# Tuning a minibinder against nucleoside diphosphate kinase regulator

The target is a bacterial nucleoside diphosphate kinase regulator.

Target sequence: MHVENVEPIIVSTLDMDRISELLDTLPVLDKQLEQLEMELDRATIVAPNEMPGDVVTMNSTVTFKLLESGKTMEKTLVYPNEVKSEQDVSVFAPVGSALLGLSVGQKLKWPLPGGNTQTIEIVEISYQPERSGDFSL

Starting binder sequence: SREKVRRLQESLIRLNEAIEEEGDPSNAREHVRRLYRIIDAAKAEGVSLEDILFLAKFFARRANRKFGLGISLEAVARRVAQ

Here is the predicted structure of the unmutated complex.
């Protein structure tokens, strides 16, 4: 079951190119990565310097709330080979792929093992490379 | 505008769905011709060549992986530039 999001996500040309190149290195995509590819296919695509400052991008540090539990988490969204700690989440992991391209205040339903769902709400982006002028990351 | 880019994206999505439904990879030339018609229509509608190339390249990479179509990205770039 893929994650339902009616609005197209917003992704930069740089992030989309890099993610697409990494997807191409995989001989087969599992269902979750196929969903990521479909979301990229319909994404609103912008230049990095035109990225809204309230959108989750690669290398952003994001605070989000798990509405069912009330728990708040902070993660940095990274490429798969750059995960270095529990603060990092890979864009190829289920949570990471769900976060990419969401805006602050946006909610997303996420299926859990066992048939339950989790609603994620983007609360804050404490660091976004594009807002900070870090286009080389 | 974004509406023109959106229509291009939708056309490419529909082409992917049509290829998947037909299930006939031997018809690669017809699928490439369909892609070229989409490119030409987007040019006529006034979508920037940069946007057309970016989206057509993304489509071709996915189509090659998923359906084995063997689309040359260089050929796509030439079609966009014509």
């Amino acid at each position: 079951m893929h994650v339902e999001n009616v609005e197209p996500i917003i992704v930069s040309t740089l992030d989309m190119d890099r993610i697409s190149e990494l997807l191409d290195t995989l001989p087969v995509l599992d269902k979750q990565l196929e969903q990521l590819e479909m979301e990229l296919d319909r994404a609103t695509i912008v230049a990095p310097n035109e990225m809204p400052g309230d959108v989750v991008t690669m290398n952003s540090t994001v605070t989000f709330k798990l509405l069912e539990s009330g728990k708040t988490m902070e993660k940095t969204l990274v490429y798969p080979n750059e995960v270095k700690s529990e603060q990092d989440v890979s864009v190829f992991a289920p949570v990471g792929s769900a976060l990419l391209g969401l805006s602050v205040g946006q909610k997303l339903k996420w299926p859990l093992p066992g048939g339950n769902t989790q609603t994620i709400e983007i609360v804050e982006i404490s660091y976004q490379p594009e807002r900070s002028g870090d286009f080389s990351l | 505008s974004r509406e023109k880019v959106r229509r291009l994206q939708e056309s490419l999505i529909r082409l992917n769905e049509a290829i998947e439904e037909e299930g006939d990879p031997s018809n690669a030339r017809e699928h490439v011709r369909r892609l070229y018609r989409i490119i030409d229509a987007a040019k006529a509608e006034g979508v920037s060549l940069e946007d057309i190339l970016f989206l057509a390249k993304f489509f071709a990479r996915r189509a090659n992986r998923k359906f084995g179509l063997g689309i040359s990205l260089e050929a796509v770039a030439r079609r966009v530039a014509q």

All structures and changes in binding described here are predicted, not measured.

## Round 1: binder I13→N

Here's my read on I13→N: probably a loss in predicted affinity against the starting design, our first reference. I13, on the binder's first helix, rests against target D41 and R42. With asparagine there, the binder cannot be placed with confidence. Charged residues have carbon-rich stretches too, and I suspect isoleucine covers these better than a polar amide can. I13 stays.

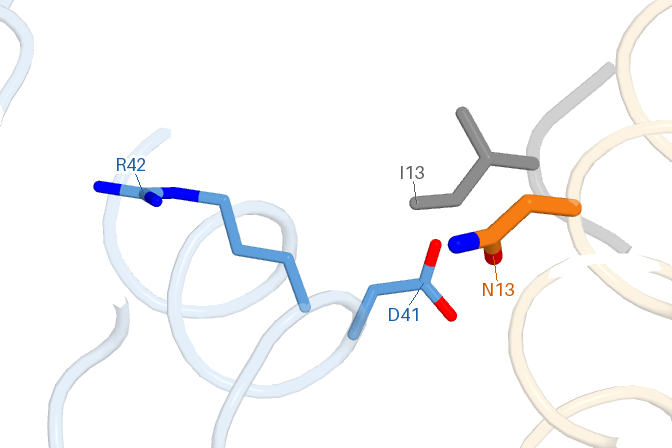
I13→N beside target D41 and R42, with the old side chain in gray, the new one in orange and target residues in blue. Dashes in these pictures mark polar contacts in a single prediction; the discussion ignores those that don't recur across predictions.

## Round 2: binder E21→A and F54→A

Due to E21→A and F54→A together, the modelled interaction is greatly reinforced. Position 21 on helix 1 makes no lasting target contact before or after. On helix 3, F54 lies against target T13, M16, D17 and I45, whereas A54 reaches only T13 and D17.

New contacts appear elsewhere: binder Q9 settles against target I45 and hydrogen-bonds to its backbone, and binder D51 hydrogen-bonds to target T13. Removing the ring may let the binder seat better, though neither change is tested alone. This variant becomes the reference.

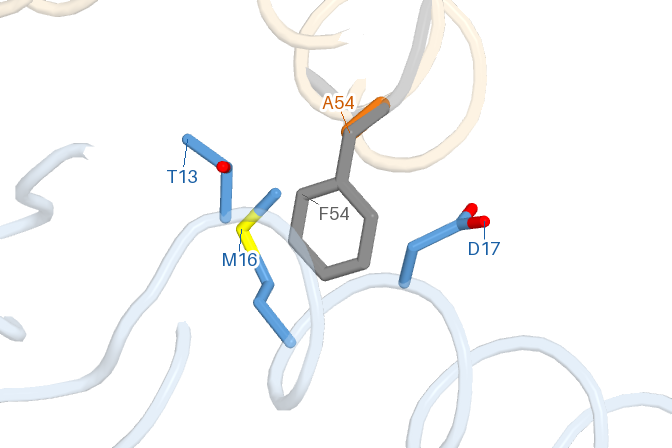
F54→A with target T13, M16 and D17, the old binder overlaid on the new pose.

## Round 3: binder R65→Y

The predicted binding outlook for R65→Y is strongly negative. R65, on helix 3, forms salt bridges with target D24 and E37, hydrogen-bonds to the backbone of L23 and leans on L29. The tyrosine variant has no reliable placement. A stiff, neutral ring is presumably a poor substitute for a flexible, positive side chain between acidic residues. The reference keeps R65.

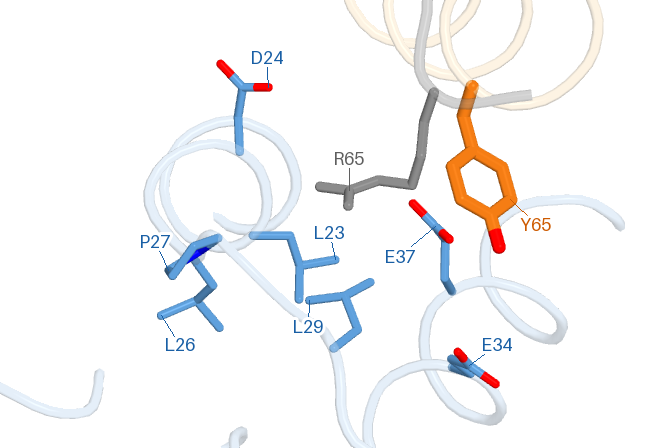
R65→Y among target residues including L23, D24, L29 and E37.

## Round 4: binder Q9→F

My read on Q9→F is a probable drop in computed affinity. Q9, on helix 1, hydrogen-bonds to the backbone of target A43 and I45. Phenylalanine touches target M16, D41 and I45, but its ring cannot make those bonds.

Binder I13 gains contact with target D41, while binder L55 loses target M16 and binder F58 loses target S20 and L40. The added hydrophobic bulk seems not to repay the missing bonds and disturbed neighbours, so Q9 stays.

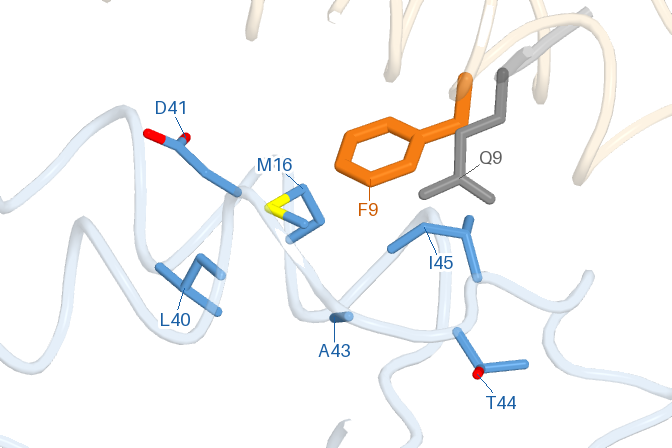
Q9→F with target M16, L40, D41, A43, T44 and I45.

## Round 5: binder R62→M

With R62→M, the predicted interaction is undermined. R62, on helix 3, lies along target E37 and D41 and forms salt bridges with them. Methionine still touches the same residues but has no charge to offer. That suggests charge pairing matters here beyond simply filling the space. The change is dropped.

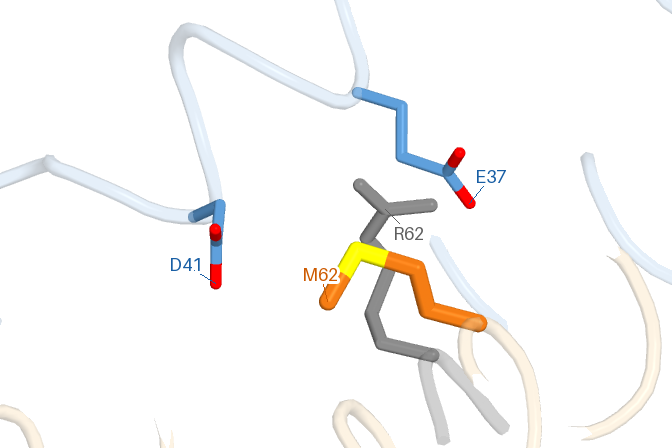
R62→M next to target E37 and D41.

## Round 6: binder H31→T

For H31→T, the computed binding outlook is likely positive. Position 31 is on helix 2, and neither histidine nor threonine holds a contact with the target, so the contacts don't explain the gain. An effect on the binder's own fold is possible, but that is a guess. T31 joins A21 and A54 in the reference.

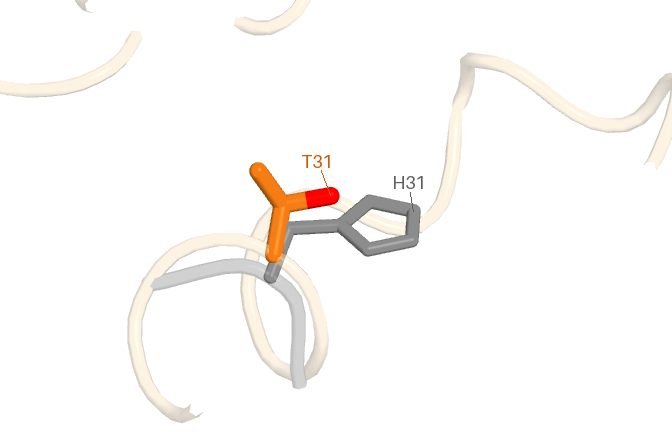
H31→T, with no target residue near enough to draw.

## Round 7: binder L73→A

I read L73→A as a probable loss in predicted affinity. L73, on helix 4, only grazes target D24, and alanine makes no persistent contact. Elsewhere, binder R61 loses its salt bridge to target D24, and binder R2 trades a hydrogen bond from its own backbone to target E50 for one to the backbone of E50. The leucine may help hold interface residues in position. It is retained.

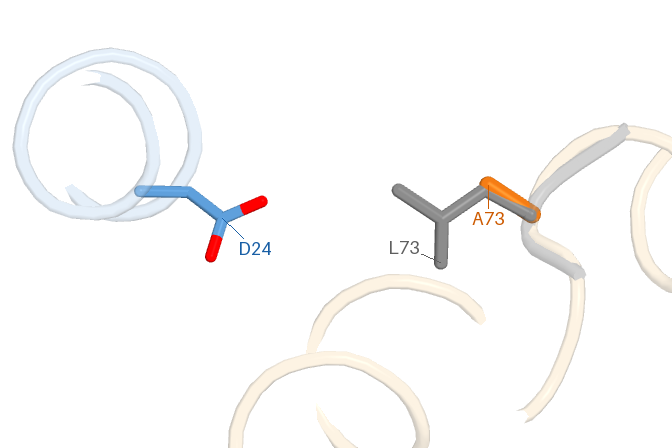
L73→A near target D24.

## Round 8: binder F58→R

Due to F58→R, the modelled interaction is badly undermined. F58, on helix 3, nestles against target M16, S20, L40 and D41, and the arginine variant yields no trustworthy bound arrangement. Although target D41 is acidic, M16 and L40 make this patch substantially hydrophobic, which probably suits a ring much better than a charge. F58 stays.

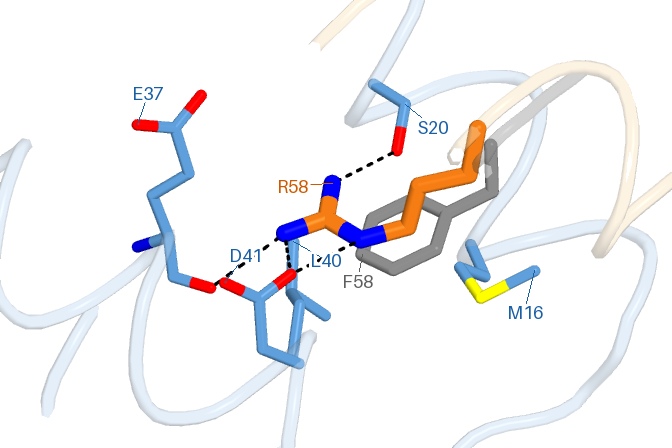
F58→R with target M16, S20, E37, L40 and D41.

## Round 9: binder F58→D

The binding outlook predicted for F58→D is sharply negative. Again the complex cannot be modelled with confidence. Aspartate is likely too short and polar to cover target M16 and L40 as the ring does, and it would bring a negative charge near target D41. With either charge faring badly, I infer that this position needs nonpolar surface. The reference is unchanged.

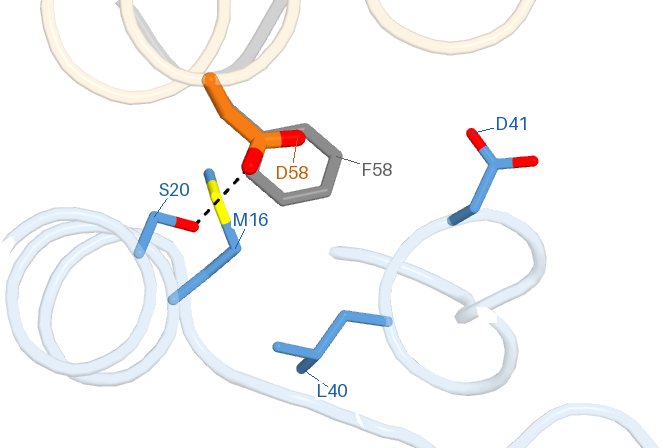
F58→D with target M16, S20, L40 and D41.

## Round 10: binder A54→M and F58→M

Here's my read on A54→M with F58→M: probably a large loss in computed affinity. M54 keeps target T13 and reaches M16 and I45, but leaves D17. M58 keeps target M16 and S20 while giving up L40 and D41.

Hydrogen bonds also disappear, from the binder's R2 backbone to target E50, binder Q9 to target I45 and binder D51 to target T13. The Q9 and D51 bonds arrived in round 2, which fits the idea that bulk at 54 hinders seating. Still, the blame can't be divided, and neither change is kept.

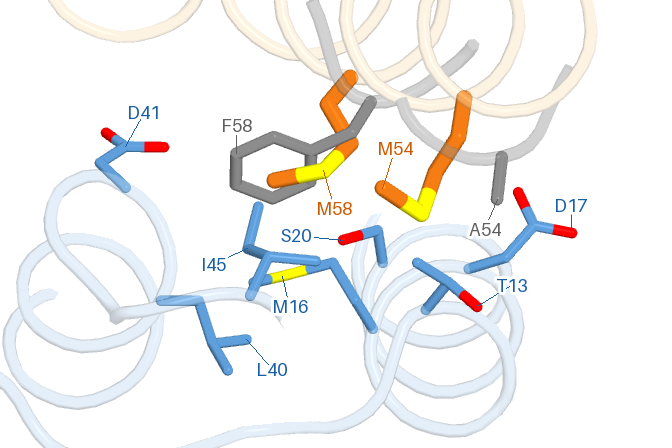
A54→M and F58→M with target T13, M16, D17, S20, L40, D41 and I45.

## Round 11: binder L55→G and F58→L

With L55→G and F58→L combined, the predicted interaction is severely weakened. L55, on helix 3, covers target T13, M16 and I45, adjoining the patch under binder F58. No dependable pose emerges for the variant. Glycine removes a side chain and tends to destabilize helices, while leucine offers less surface than phenylalanine. Either or both could be responsible, and the pair is discarded.

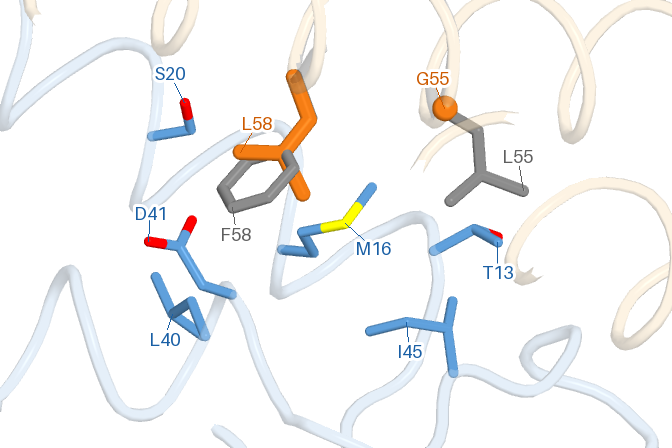
L55→G and F58→L overlaid on the earlier design's pose, with target T13, M16, S20, L40, D41 and I45.

## Round 12: binder R65→E

For R65→E, the modelled binding outlook is very negative. In the current reference, R65 hydrogen-bonds to the backbone of target L23 and L26, touches L29 and pairs with E37. Glutamate loses these contacts and puts a negative charge close to target D24 and E37. Repulsion in place of attraction is the natural reading. R65 stays.

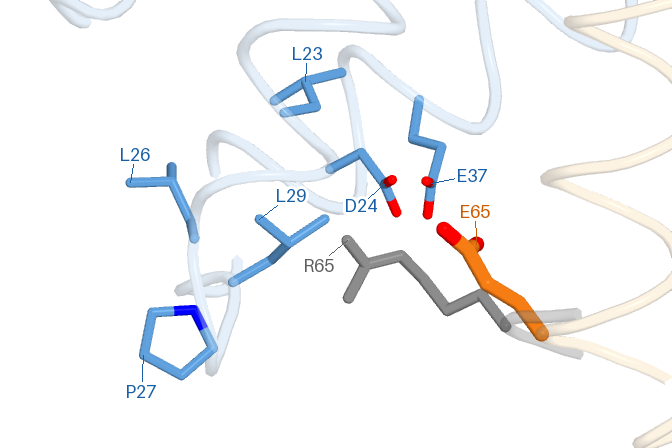
R65→E with target L23, D24, L26, P27, L29 and E37.

## Round 13: binder R29→E

My read on R29→E is a probable gain in predicted affinity. This helix 2 position has no sustained target contact with either side chain, so the contacts offer no explanation. Nor does simple charge attraction, since the change makes the binder more negative against an already acidic target. E29 is carried into the new reference.

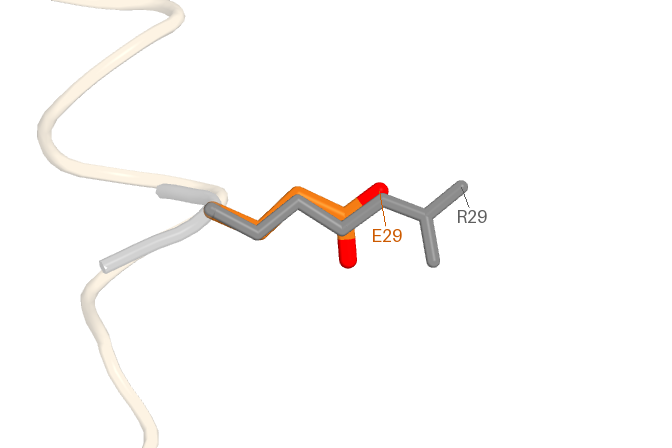
R29→E, with no target residue within drawing range.

## Round 14: binder R2→K

After R2→K, the computed interaction is essentially undisturbed. R2, at the start of helix 1, rests on target E50, hydrogen-bonds to it through the binder's backbone and also bonds to the backbone of E50. Lysine loses only that last bond, which therefore seems to matter little. With no clear gain, the reference keeps R2.

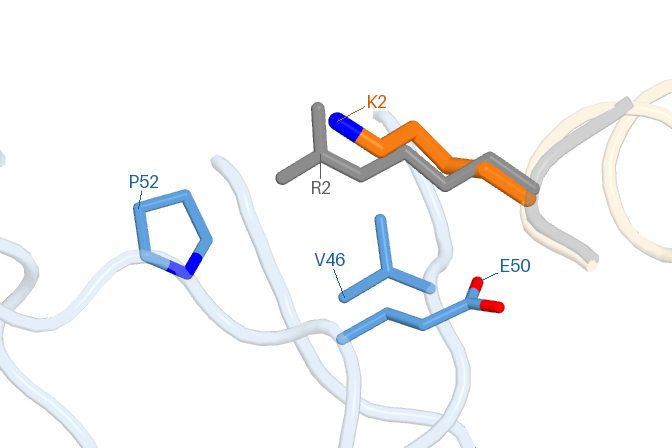
R2→K near target V46, E50 and P52.

## Round 15: binder D51→Q and R65→I

The predicted binding outlook for D51→Q plus R65→I is strongly negative. On helix 3, D51 touches and hydrogen-bonds to target T13, while R65 engages target L23, L26, L29 and E37. The variant's placement is too uncertain to read contacts from. Isoleucine cannot supply arginine's salt bridge or side-chain hydrogen bonds, in line with the other losses at 65, but D51→Q may contribute too. Neither is adopted.

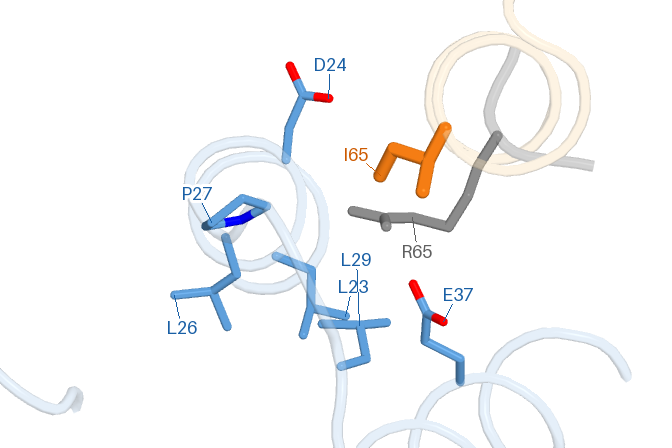
R65→I with target L23, D24, L26, P27, L29 and E37.

## Round 16: binder S1→V

I read S1→V as a probable loss in modelled affinity. S1, just ahead of helix 1, only brushes target E50, and valine holds no contact at all. So small a difference doesn't really explain the result. Serine often caps the start of a helix, which valine does poorly, but that is speculation here. S1 stays.

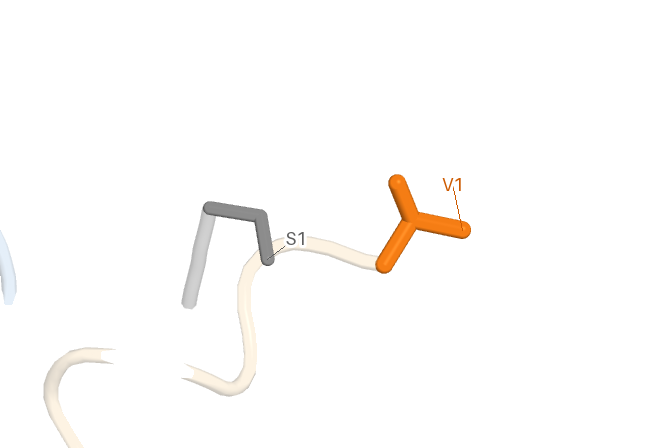
S1→V, with the old binder overlaid on the new pose and no target residue close enough to draw.

## Round 17: binder L55→W and F58→R

Due to L55→W and F58→R, the interaction is predicted to be heavily undermined. L55 and F58 together cover the surface around target M16, L40 and I45, and the variant finds no convincing position on the target. F58→R alone causes a large loss in round 8, so all we learn about tryptophan is that it fails to rescue it. The reference stands.

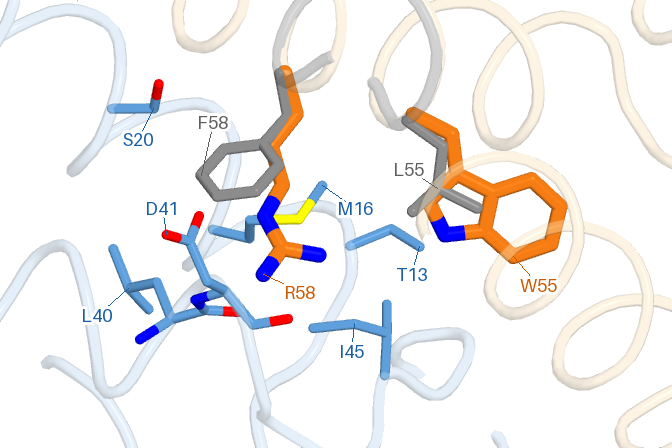
L55→W and F58→R overlaid on the earlier design's pose, with target T13, M16, S20, L40, D41 and I45.

## Round 18: binder L55→F

For L55→F, the computed binding outlook is very negative. Phenylalanine keeps leucine's contacts with target M16 and I45 but loses T13. On helix 1, binder V5 comes away from target I45, and binder R2 loses its packing and its own backbone's hydrogen bond with target E50. Binder R65 gains a salt bridge to target D24, evidently not enough to compensate. The larger ring may push helix 1 out of position, and L55 is kept.

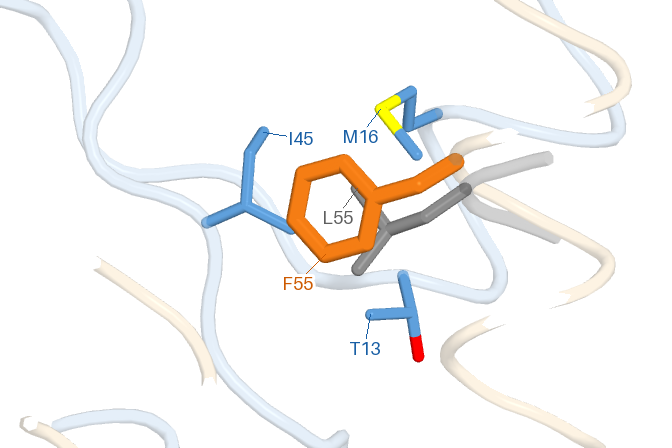
L55→F with target T13, M16 and I45.

## The best design and what the target wants

The best design is the reference from round 13, carrying E21→A, R29→E, H31→T and F54→A. It is predicted to bind far better than the start, and its interface is modelled with confidence.

Final binder sequence: SREKVRRLQESLIRLNEAIEAEGDPSNAEETVRRLYRIIDAAKAEGVSLEDILALAKFFARRANRKFGLGISLEAVARRVAQ

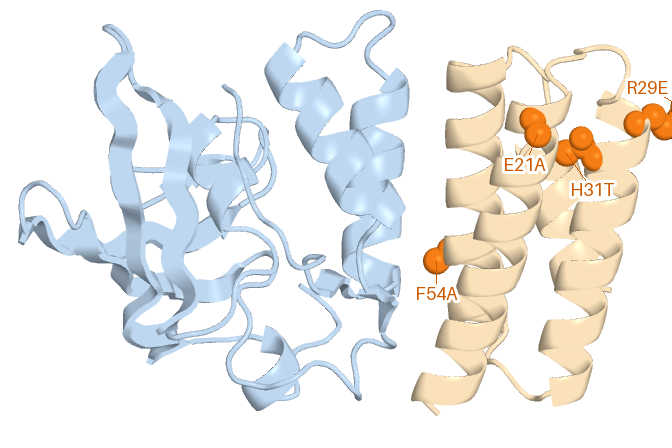
The whole final complex, with the target in pale blue, the binder in pale orange and side chains that differ from the start as orange spheres.

The predictions favor a closely fitted hydrophobic centre on helix 3: phenylalanine at 58 over target M16 and L40, and leucine at 55 over target T13, M16 and I45. A small residue at 54 also appears to suit, although that evidence comes from paired changes.

Around this centre, they favor long, positive side chains facing the target's acids. Binder R62 pairs with target E37 and D41, and binder R65 joins target E37 to the backbone of L23 and L26. Binder K57 pairs with target D17, and binder R61 with target D17 and D24, though neither position is tested directly.

Hydrogen bonds complete the modelled interface: binder Q9 to the backbone of target A43 and I45, binder D51 to target T13, and arginine or lysine at binder position 2 to target E50. The predictions also favor binder S1, E29, T31 and L73, despite little or no direct contact.

What they disfavor on the binder is a charge at 58, phenylalanine at 9 or 55, and loss of the positive charge at 62 or 65. Extra bulk deserves particular suspicion, because a side chain can make plausible contacts of its own while costing others far across the interface.